The target is a bacterial peptidase M15A C-terminal domain-containing protein.

Target sequence: MGNLSAHFSREEFACPCGCGLCEPKKELVDLLEEMRKTLGAPVRINSGLRCEAHNQAVGGKDSSAHLCGEAADVSAEGGEKLFSAARAGFLAGAKRIGIGKNFVHVDVSGALPSPRLWTY

Starting binder: GKKYRKVARKIIKKAYKQAKENGVIEGLFEYAVEELGLTSEQEREDPEVSKFLMALLEVMFYIADEVKENDDENFEEKAEEKFDEILKKYA

In silico complex, binder last:
Amino acid sequence: MGNLSAHFSREEFACPCGCGLCEPKKELVDLLEEMRKTLGAPVRINSGLRCEAHNQAVGGKDSSAHLCGEAADVSAEGGEKLFSAARAGFLAGAKRIGIGKNFVHVDVSGALPSPRLWTY
Amino acid sequence: GKKYRKVARKIIKKAYKQAKENGVIEGLFEYAVEELGLTSEQEREDPEVSKFLMALLEVMFYIADEVKENDDENFEEKAEEKFDEILKKYA
């Protein structure tokens, strides 16, 4: 049992800079719980909240959904796991999905263009 | 366009073969981006490109889910029809 939901805690979403940002939107946590259910395995969060300084440092866009706790980069090592994670995100209702080399970005942004699928 | 349709057909054929032979689909998003010549972030974020890529993702899910139990001599044609149906929903 996590402190946000059955399987997720604030620490997993924390901005790495130490600024204290660690509270994702409920809609994102709900999406990730559905993804975990579909995947049947733990979901590792590579990136959750980002403060503006950290977002710039990692090359994120000014409009990044990570800035407002609406996005998570889910670990997915290898093509099979990339496919599985993208499928889980789609089935959970994510309308914005980014395919990285070893992660899948999902977000629940209402302000950014959707539907959107992209690669890094 | 005509280039996009050729890429979709190639993706469906590759996805079918992968799912049938290996039980998994992989590497096809990178292939699609490369075949379409999408070199800039702006091109990859174009709304029409995004709709096309999303439809490709959905048809790959269809193929992965259906090939084990519903494979037949017409499966690839059915998948192409499914892709067209999905793409229209995004139009």

All structures and binding outcomes here are computational predictions, and none was measured in an experiment.

## Candidate 1

Phe61Pro was predicted to bind worse than the parent, here the starting binder. In the binder's fourth helix, Phe61 had rested against the target's Phe83, Arg87 and Phe90. Proline removes that broad hydrophobic surface and cannot donate a helical backbone hydrogen bond. Either could explain why the variant had no reliable placement.

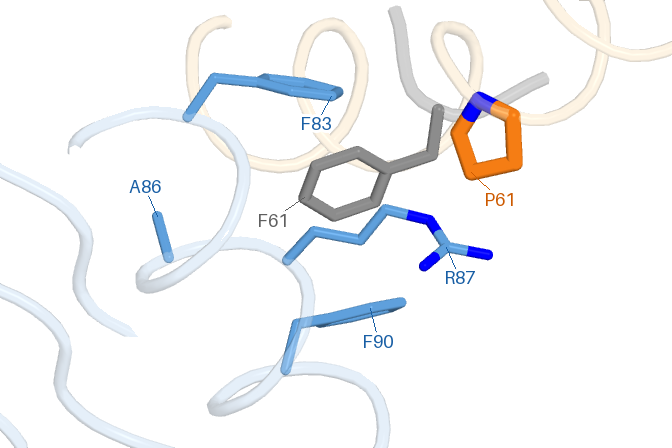
Phe61Pro beside target Phe83, Arg87 and Phe90, with the old side chain gray, the new one orange and target residues blue. Each close-up shows one of several predicted models, with close polar atoms joined by dashes; the text follows the consensus of the predictions, so the two can differ.

## Candidate 2

Phe29Met + Leu53Met + Asp65Leu scored below the parent. Binder Phe29, in helix 2, had covered the target's Ile99 and Leu117, while in helix 4 Leu53 touched Leu117 and Asp65 formed a salt bridge with target Arg87. Leucine cannot make that bridge, but with three changes and no dependable complex, the cause stayed open.

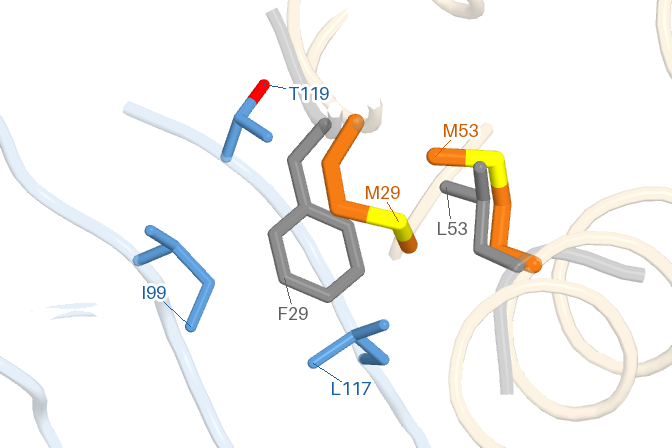
Phe29Met and Leu53Met near target Ile99, Leu117 and Thr119.

## Candidate 3

The predicted effect of Phe29Leu + Leu53Ala + Met54Gln was negative. All three original side chains had touched the target's Leu117. Shrinking two and making the third polar plausibly weakened the hydrophobic cover over that strand, though the resulting pose was too uncertain to check.

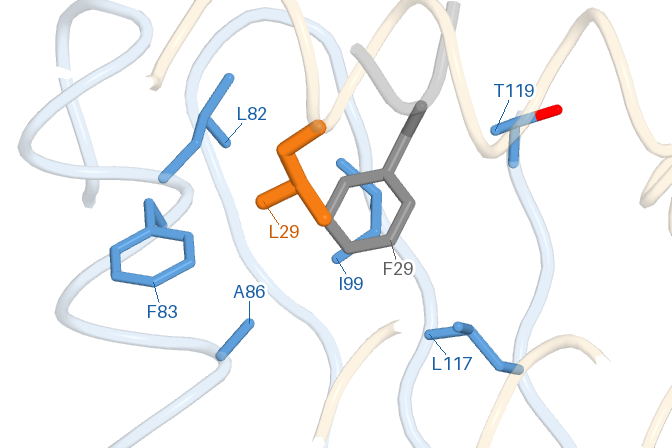
Phe29Leu with target Phe83, Ile99 and Leu117.

## Candidate 4

Met54Leu was predicted to bind better and became the parent. Leucine kept methionine's contacts with target Phe90 and Leu117 and added Pro115 and Arg116, so a branched, less flexible side chain may fit this spot more snugly. Binder Ser50 also gained a hydrogen bond to the Leu117 backbone, while binder Glu45 lost its salt bridge with Arg116.

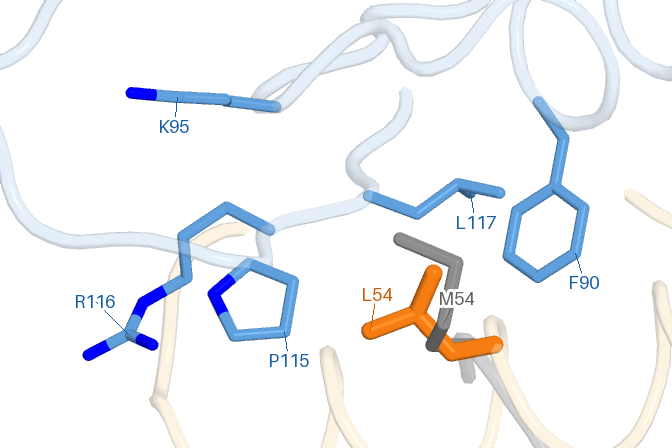
Met54Leu among target Phe90, Pro115, Arg116 and Leu117.

## Candidate 5

Glu26Asp + Ser40Gln + Met60Gln scored above the parent and was carried forward. In a binder loop, the shorter Asp26 kept target Gly79 but let go of Glu80. In helix 4, Gln60 lay against target Phe83 as methionine had.

In helix 3, Ser40 had made no lasting contact, whereas Gln40 reached target Tyr120 and hydrogen bonded to its backbone. Binder Glu43 also began touching target Trp118 and hydrogen bonding to Thr119. Closer engagement of this strand may explain the gain, but no change was tested alone.

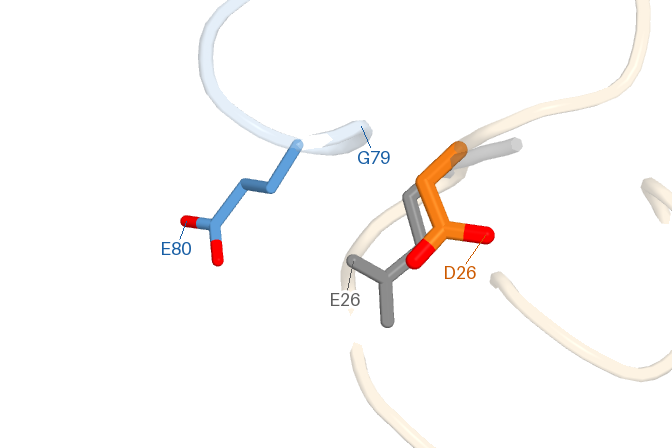
Glu26Asp next to target Gly79 and Glu80.

## Candidate 6

Leu54Phe was predicted to be tolerated, scoring about level with the parent, so leucine stayed. The ring kept target Pro115, Arg116 and Leu117, reached Ile97, and restored a Phe90 contact that had lapsed in the previous candidate. There was apparently room for it, but the extra contacts brought no predicted benefit.

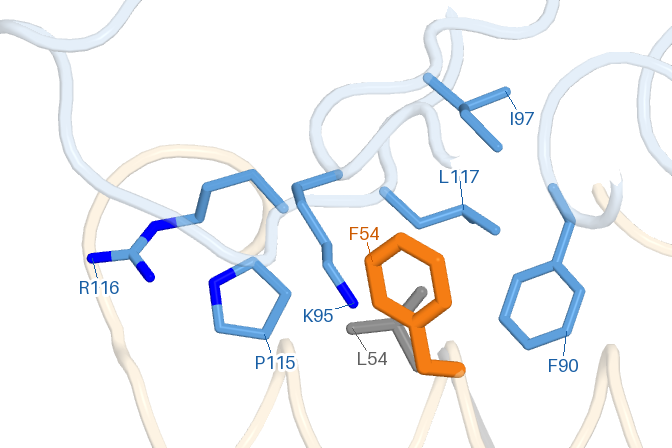
Leu54Phe among target Phe90, Ile97, Pro115, Arg116 and Leu117.

## Candidate 7

Phe61Met was predicted to be advantageous and was kept. Methionine retained target Phe83, Arg87 and Phe90 and extended to Leu91. Binder Leu54 regained Phe90, and binder Leu57 met target Ala86. A flexible hydrophobic chain probably settles against this target helix more easily than a rigid ring and, unlike proline, suits the binder's own helix.

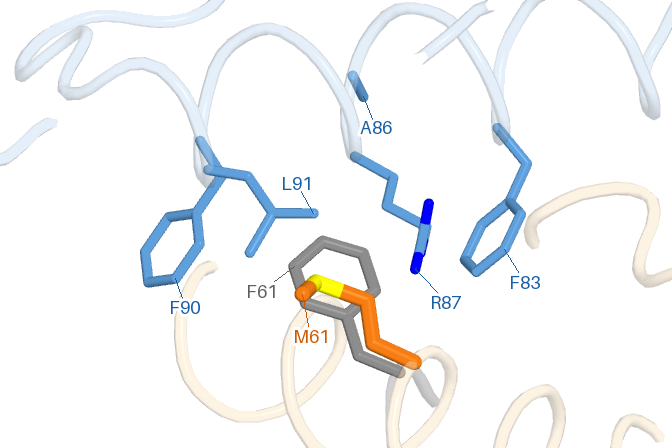
Phe61Met against target Phe83, Arg87, Phe90 and Leu91.

## Candidate 8

Gln40Asp + Pro47Asp + Ser50Phe scored far below the parent, with no convincing docking. Binder Gln40 had by now only grazed target Thr119 and Tyr120, as binder Pro47 had Arg116. Ser50, in helix 4, had sat against Arg116 and hydrogen bonded to the backbone of target Pro115 and Leu117. Phenylalanine may be too large there, although the aspartates could also have contributed.

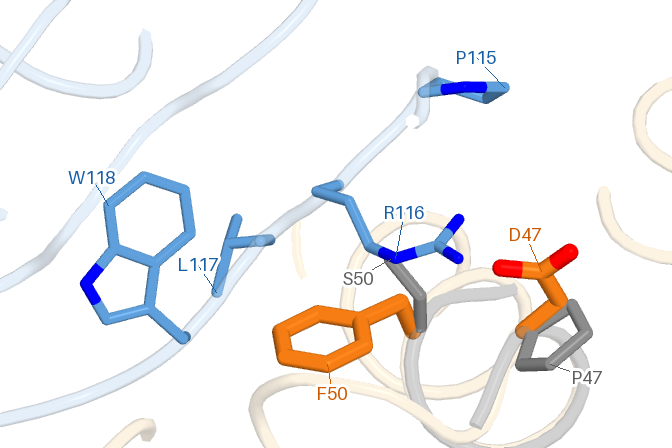
Ser50Phe and Pro47Asp laid onto the parent's pose, near target Pro115, Arg116 and Leu117.

## Candidate 9

Glu58Leu was predicted to bind far worse. Glu58, in helix 4, had rested on target Phe90, but leucine turned up at Ile99 and Leu117, suggesting that the binder had shifted. Binder Arg44 and Ser50 lost their hydrogen bonds to the backbone of target Arg116 and Pro115, respectively. Glutamate may favor the original arrangement, though the contacts do not show how.

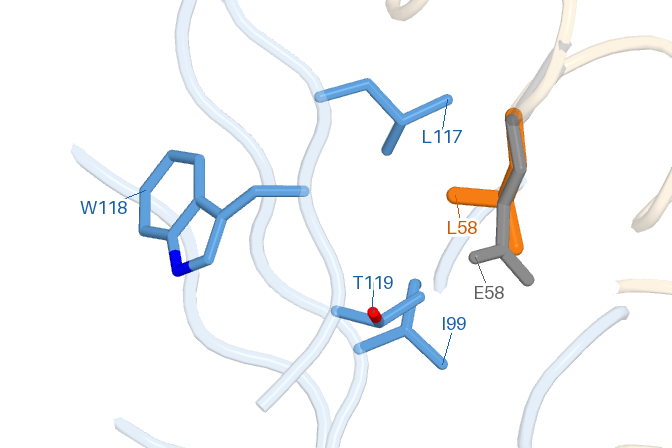
Glu58Leu with the old binder laid onto the new pose, near target Ile99 and Leu117.

## Candidate 10

Glu45Trp was predicted to be very damaging. Glu45, in helix 3, had only brushed target Arg116, so lost contacts hardly explain why the complex could no longer be modelled with confidence. The bulky, rigid ring may have crowded the neighboring target strand.

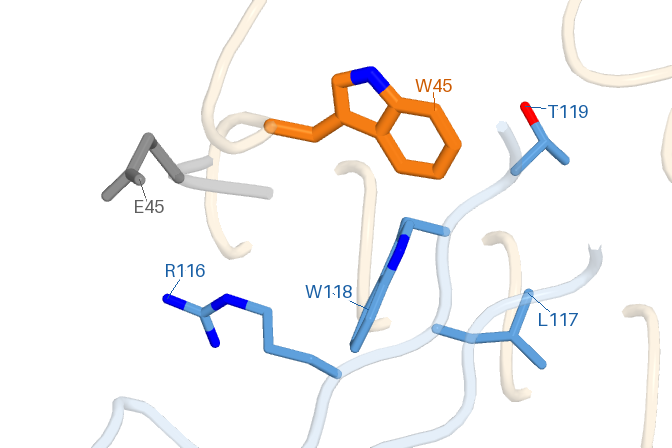
Glu45Trp laid onto the parent's pose, near target Arg116, Leu117 and Trp118.

## Candidate 11

Glu45Arg made essentially no predicted difference and was not kept. Arginine skimmed target Arg116 as glutamate had, and binder Ser50 lost its hydrogen bond to the target's Pro115 backbone. Since reversing the charge was tolerated, tryptophan's problem was more likely its shape or hydrophobicity.

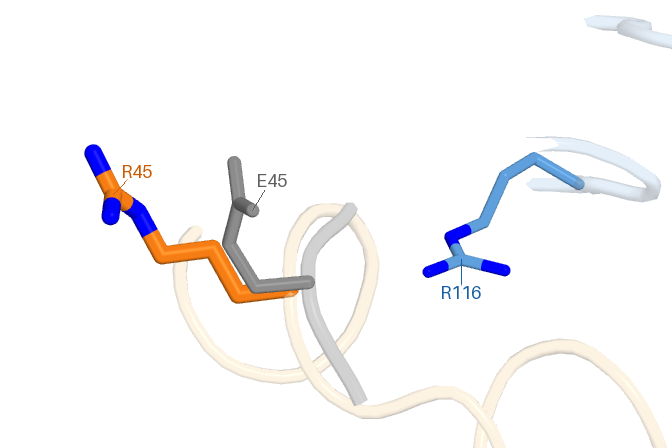
Glu45Arg beside target Arg116.

## Candidate 12

Glu30Asp scored about the same as the parent, which stayed in place. Both acids, in the binder's helix 2, formed a salt bridge with target Lys101, whose flexible side chain can presumably accommodate either length.

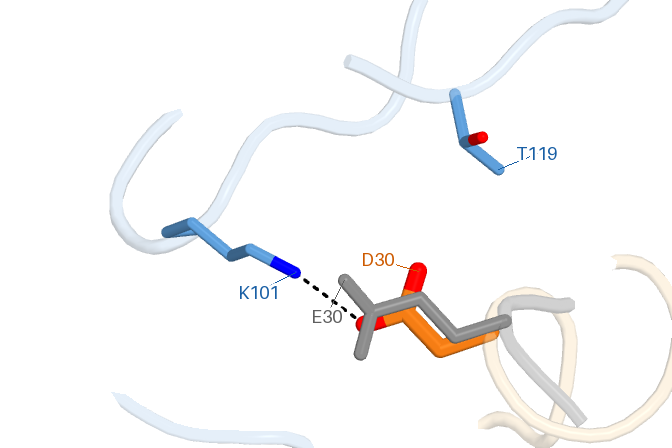
Glu30Asp near target Lys101 and Thr119.

## Candidate 13

For Arg44Lys + Leu54Ile + Glu58Leu, the predicted effect was negative. In helix 3, Lys44 kept arginine's contact with target Trp118 and its backbone hydrogen bond to Arg116, but lost target Lys61. Ile54 lost target Phe90 and Leu117, perhaps because branching near the backbone shortens its reach. Leu58 stayed on Phe90 this time, but it had been damaging alone, so the other changes cannot be judged separately.

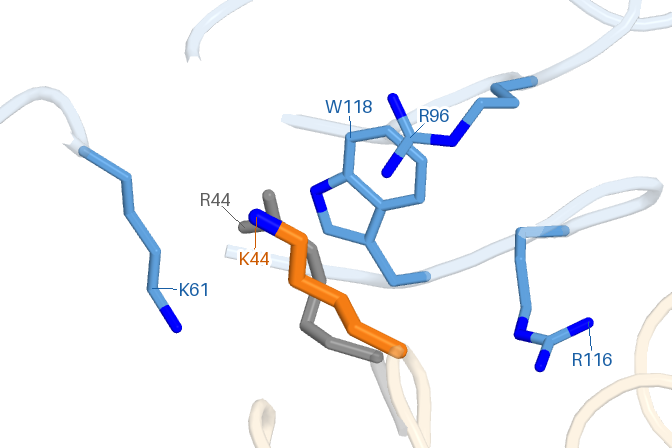
Arg44Lys among target Lys61, Arg96, Arg116 and Trp118.

## Candidate 14

Phe29Ile + Glu43Gln + Ser50Ala was predicted to bind better and became the parent. Ile29 still covered target Ile99 and Leu117, and Gln43 preserved glutamate's Trp118 contact and hydrogen bonds to Thr119. Ala50 remained against target Arg116, giving up serine's hydrogen bonds. Binder Gln40 newly engaged Trp118 and the Thr119 backbone. The trio may seat the binder better along this strand, though none can be credited individually.

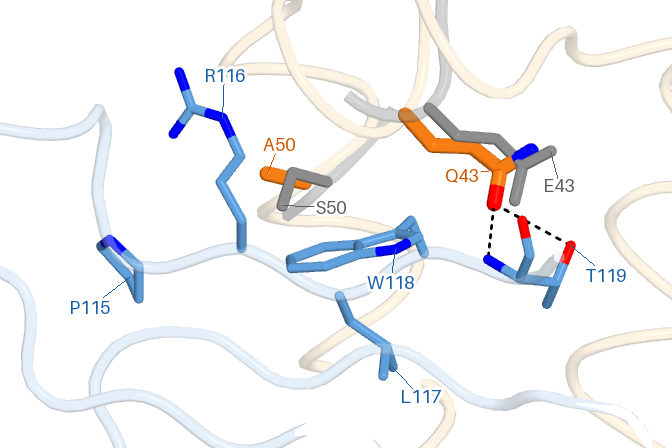
Glu43Gln and Ser50Ala along the target segment from Pro115 to Thr119.

## Candidate 15

Arg44Gln + Leu53Phe + Glu58Asp scored far below the parent and gave no trustworthy pose. Binder Arg44 had lain against target Lys61 and Trp118, close to the positive charges of Lys61 and Arg96. Any relief from removing its charge did not rescue the combination. Phe53 may have crowded target Leu117, or the shorter Asp58 may have missed target Phe90.

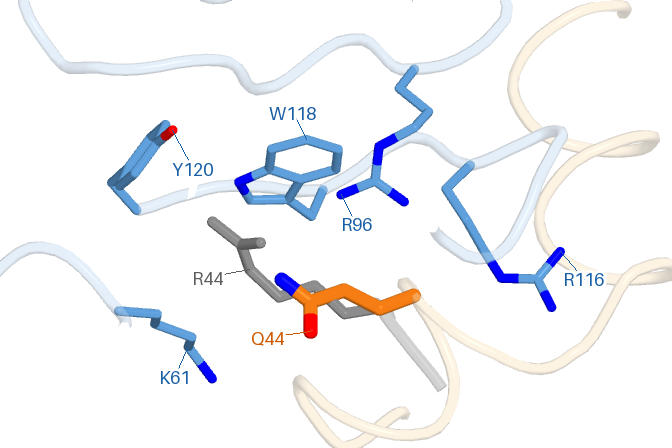
Arg44Gln near target Lys61, Arg96, Arg116 and Trp118.

## Candidate 16

Asp26Phe was predicted to be neutral and was left behind. Like aspartate, the ring touched only target Gly79, while binder Met61 lost target Phe83. This loop position seems to offer a large hydrophobic side chain little to bury against.

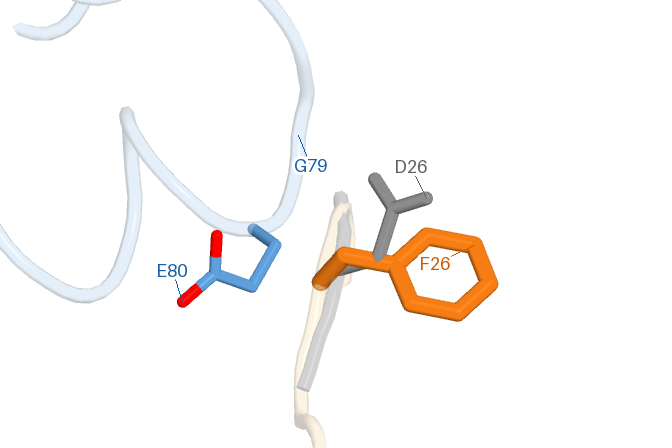
Asp26Phe beside target Gly79 and Glu80.

## Candidate 17

Ile25Val + Gln40Met + Leu53Trp was predicted to bind far worse, and its placement was unresolved. Valine shortened the loop side chain that met target Phe83. Methionine lacks the amide with which Gln40 could bond to the target's Thr119 backbone, and tryptophan added considerable bulk at target Leu117. Any of these could have mattered.

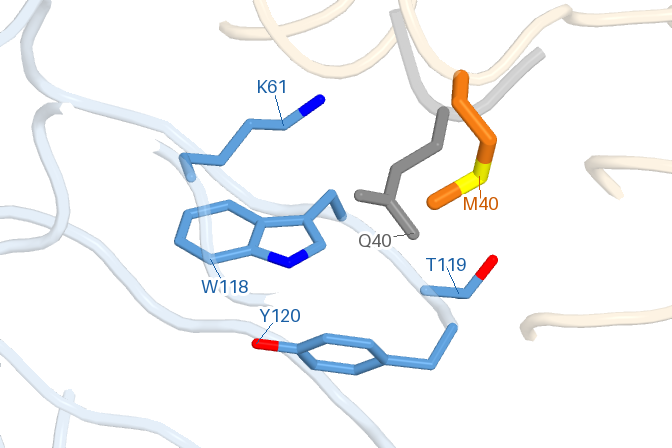
Gln40Met laid onto the parent's pose, near target Trp118, Thr119 and Tyr120.

## Candidate 18

Gln43Trp had a strongly negative predicted effect, and no credible complex emerged. Gln43 had rested against target Trp118 and hydrogen bonded to both the backbone and side chain of Thr119. Glutamate had done likewise, suggesting that this site suits a slender polar side chain that a large ring cannot mimic.

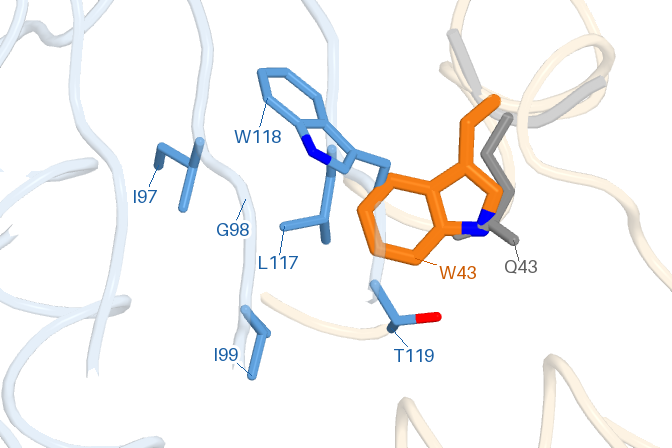
Gln43Trp laid onto the parent's pose, near target Ile99, Leu117, Trp118 and Thr119.

## Candidate 19

Asp26Glu + Gln43Tyr + Glu58Tyr scored far below the parent. The binder docked differently: Glu26 left target Gly79, Tyr43 moved from Trp118 and Thr119 to target Phe83, and Tyr58 touched target Pro115 as well as Phe90. This fits the trouble with a ring at binder position 43, although the other changes may share the blame.

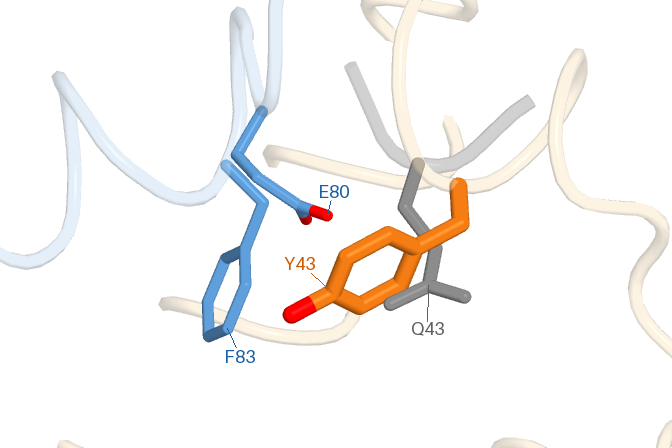
Gln43Tyr with the old binder laid onto the new pose, near target Glu80 and Phe83.

## The resulting design

Candidate 14 was the best overall, scoring far above the starting binder with a confidently predicted interface. It carried Glu26Asp + Phe29Ile + Ser40Gln + Glu43Gln + Ser50Ala + Met54Leu + Met60Gln + Phe61Met.

Final binder: GKKYRKVARKIIKKAYKQAKENGVIDGLIEYAVEELGLTQEQQREDPEVAKFLLALLEVQMYIADEVKENDDENFEEKAEEKFDEILKKYA

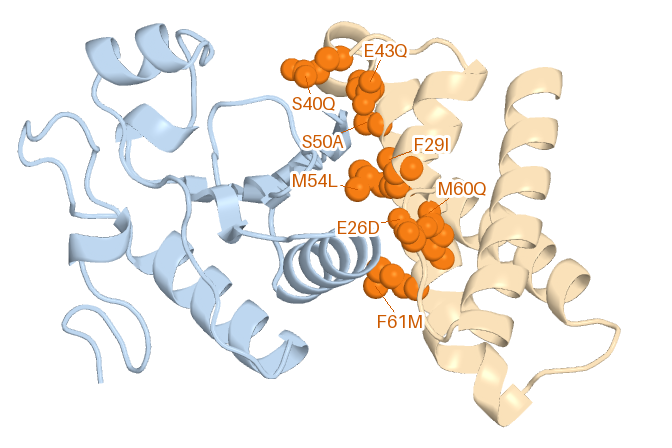
The final complex, with the target pale blue, the binder pale orange and side chains that differ from the start as orange spheres.

## What this target wants

The predictions favor medium-sized hydrophobic side chains over the target's Phe83, Phe90, Ile99 and Leu117, supplied by binder Ile25, Ile29, Leu53, Leu54, Leu57 and Met61. Leucine at 54 and methionine at 61 have the clearest support, since each was advantageous alone.

Along target Arg116 to Thr119, they favor hydrogen bonding from binder Gln40, Gln43 and the Arg44 backbone, with a small residue at 50. The best design also kept Glu58 against target Phe90 and the salt bridges' acidic chemistry, notably Asp65 opposite target Arg87. Binder positions 26 and 30 tolerated the single changes tried, and 45 accepted either charge.

The predictions argue against proline at binder position 61, leucine at 58, and tryptophan at 43 or 45. Aromatics at 50 and 53 are also suspect, though they appeared only alongside other changes.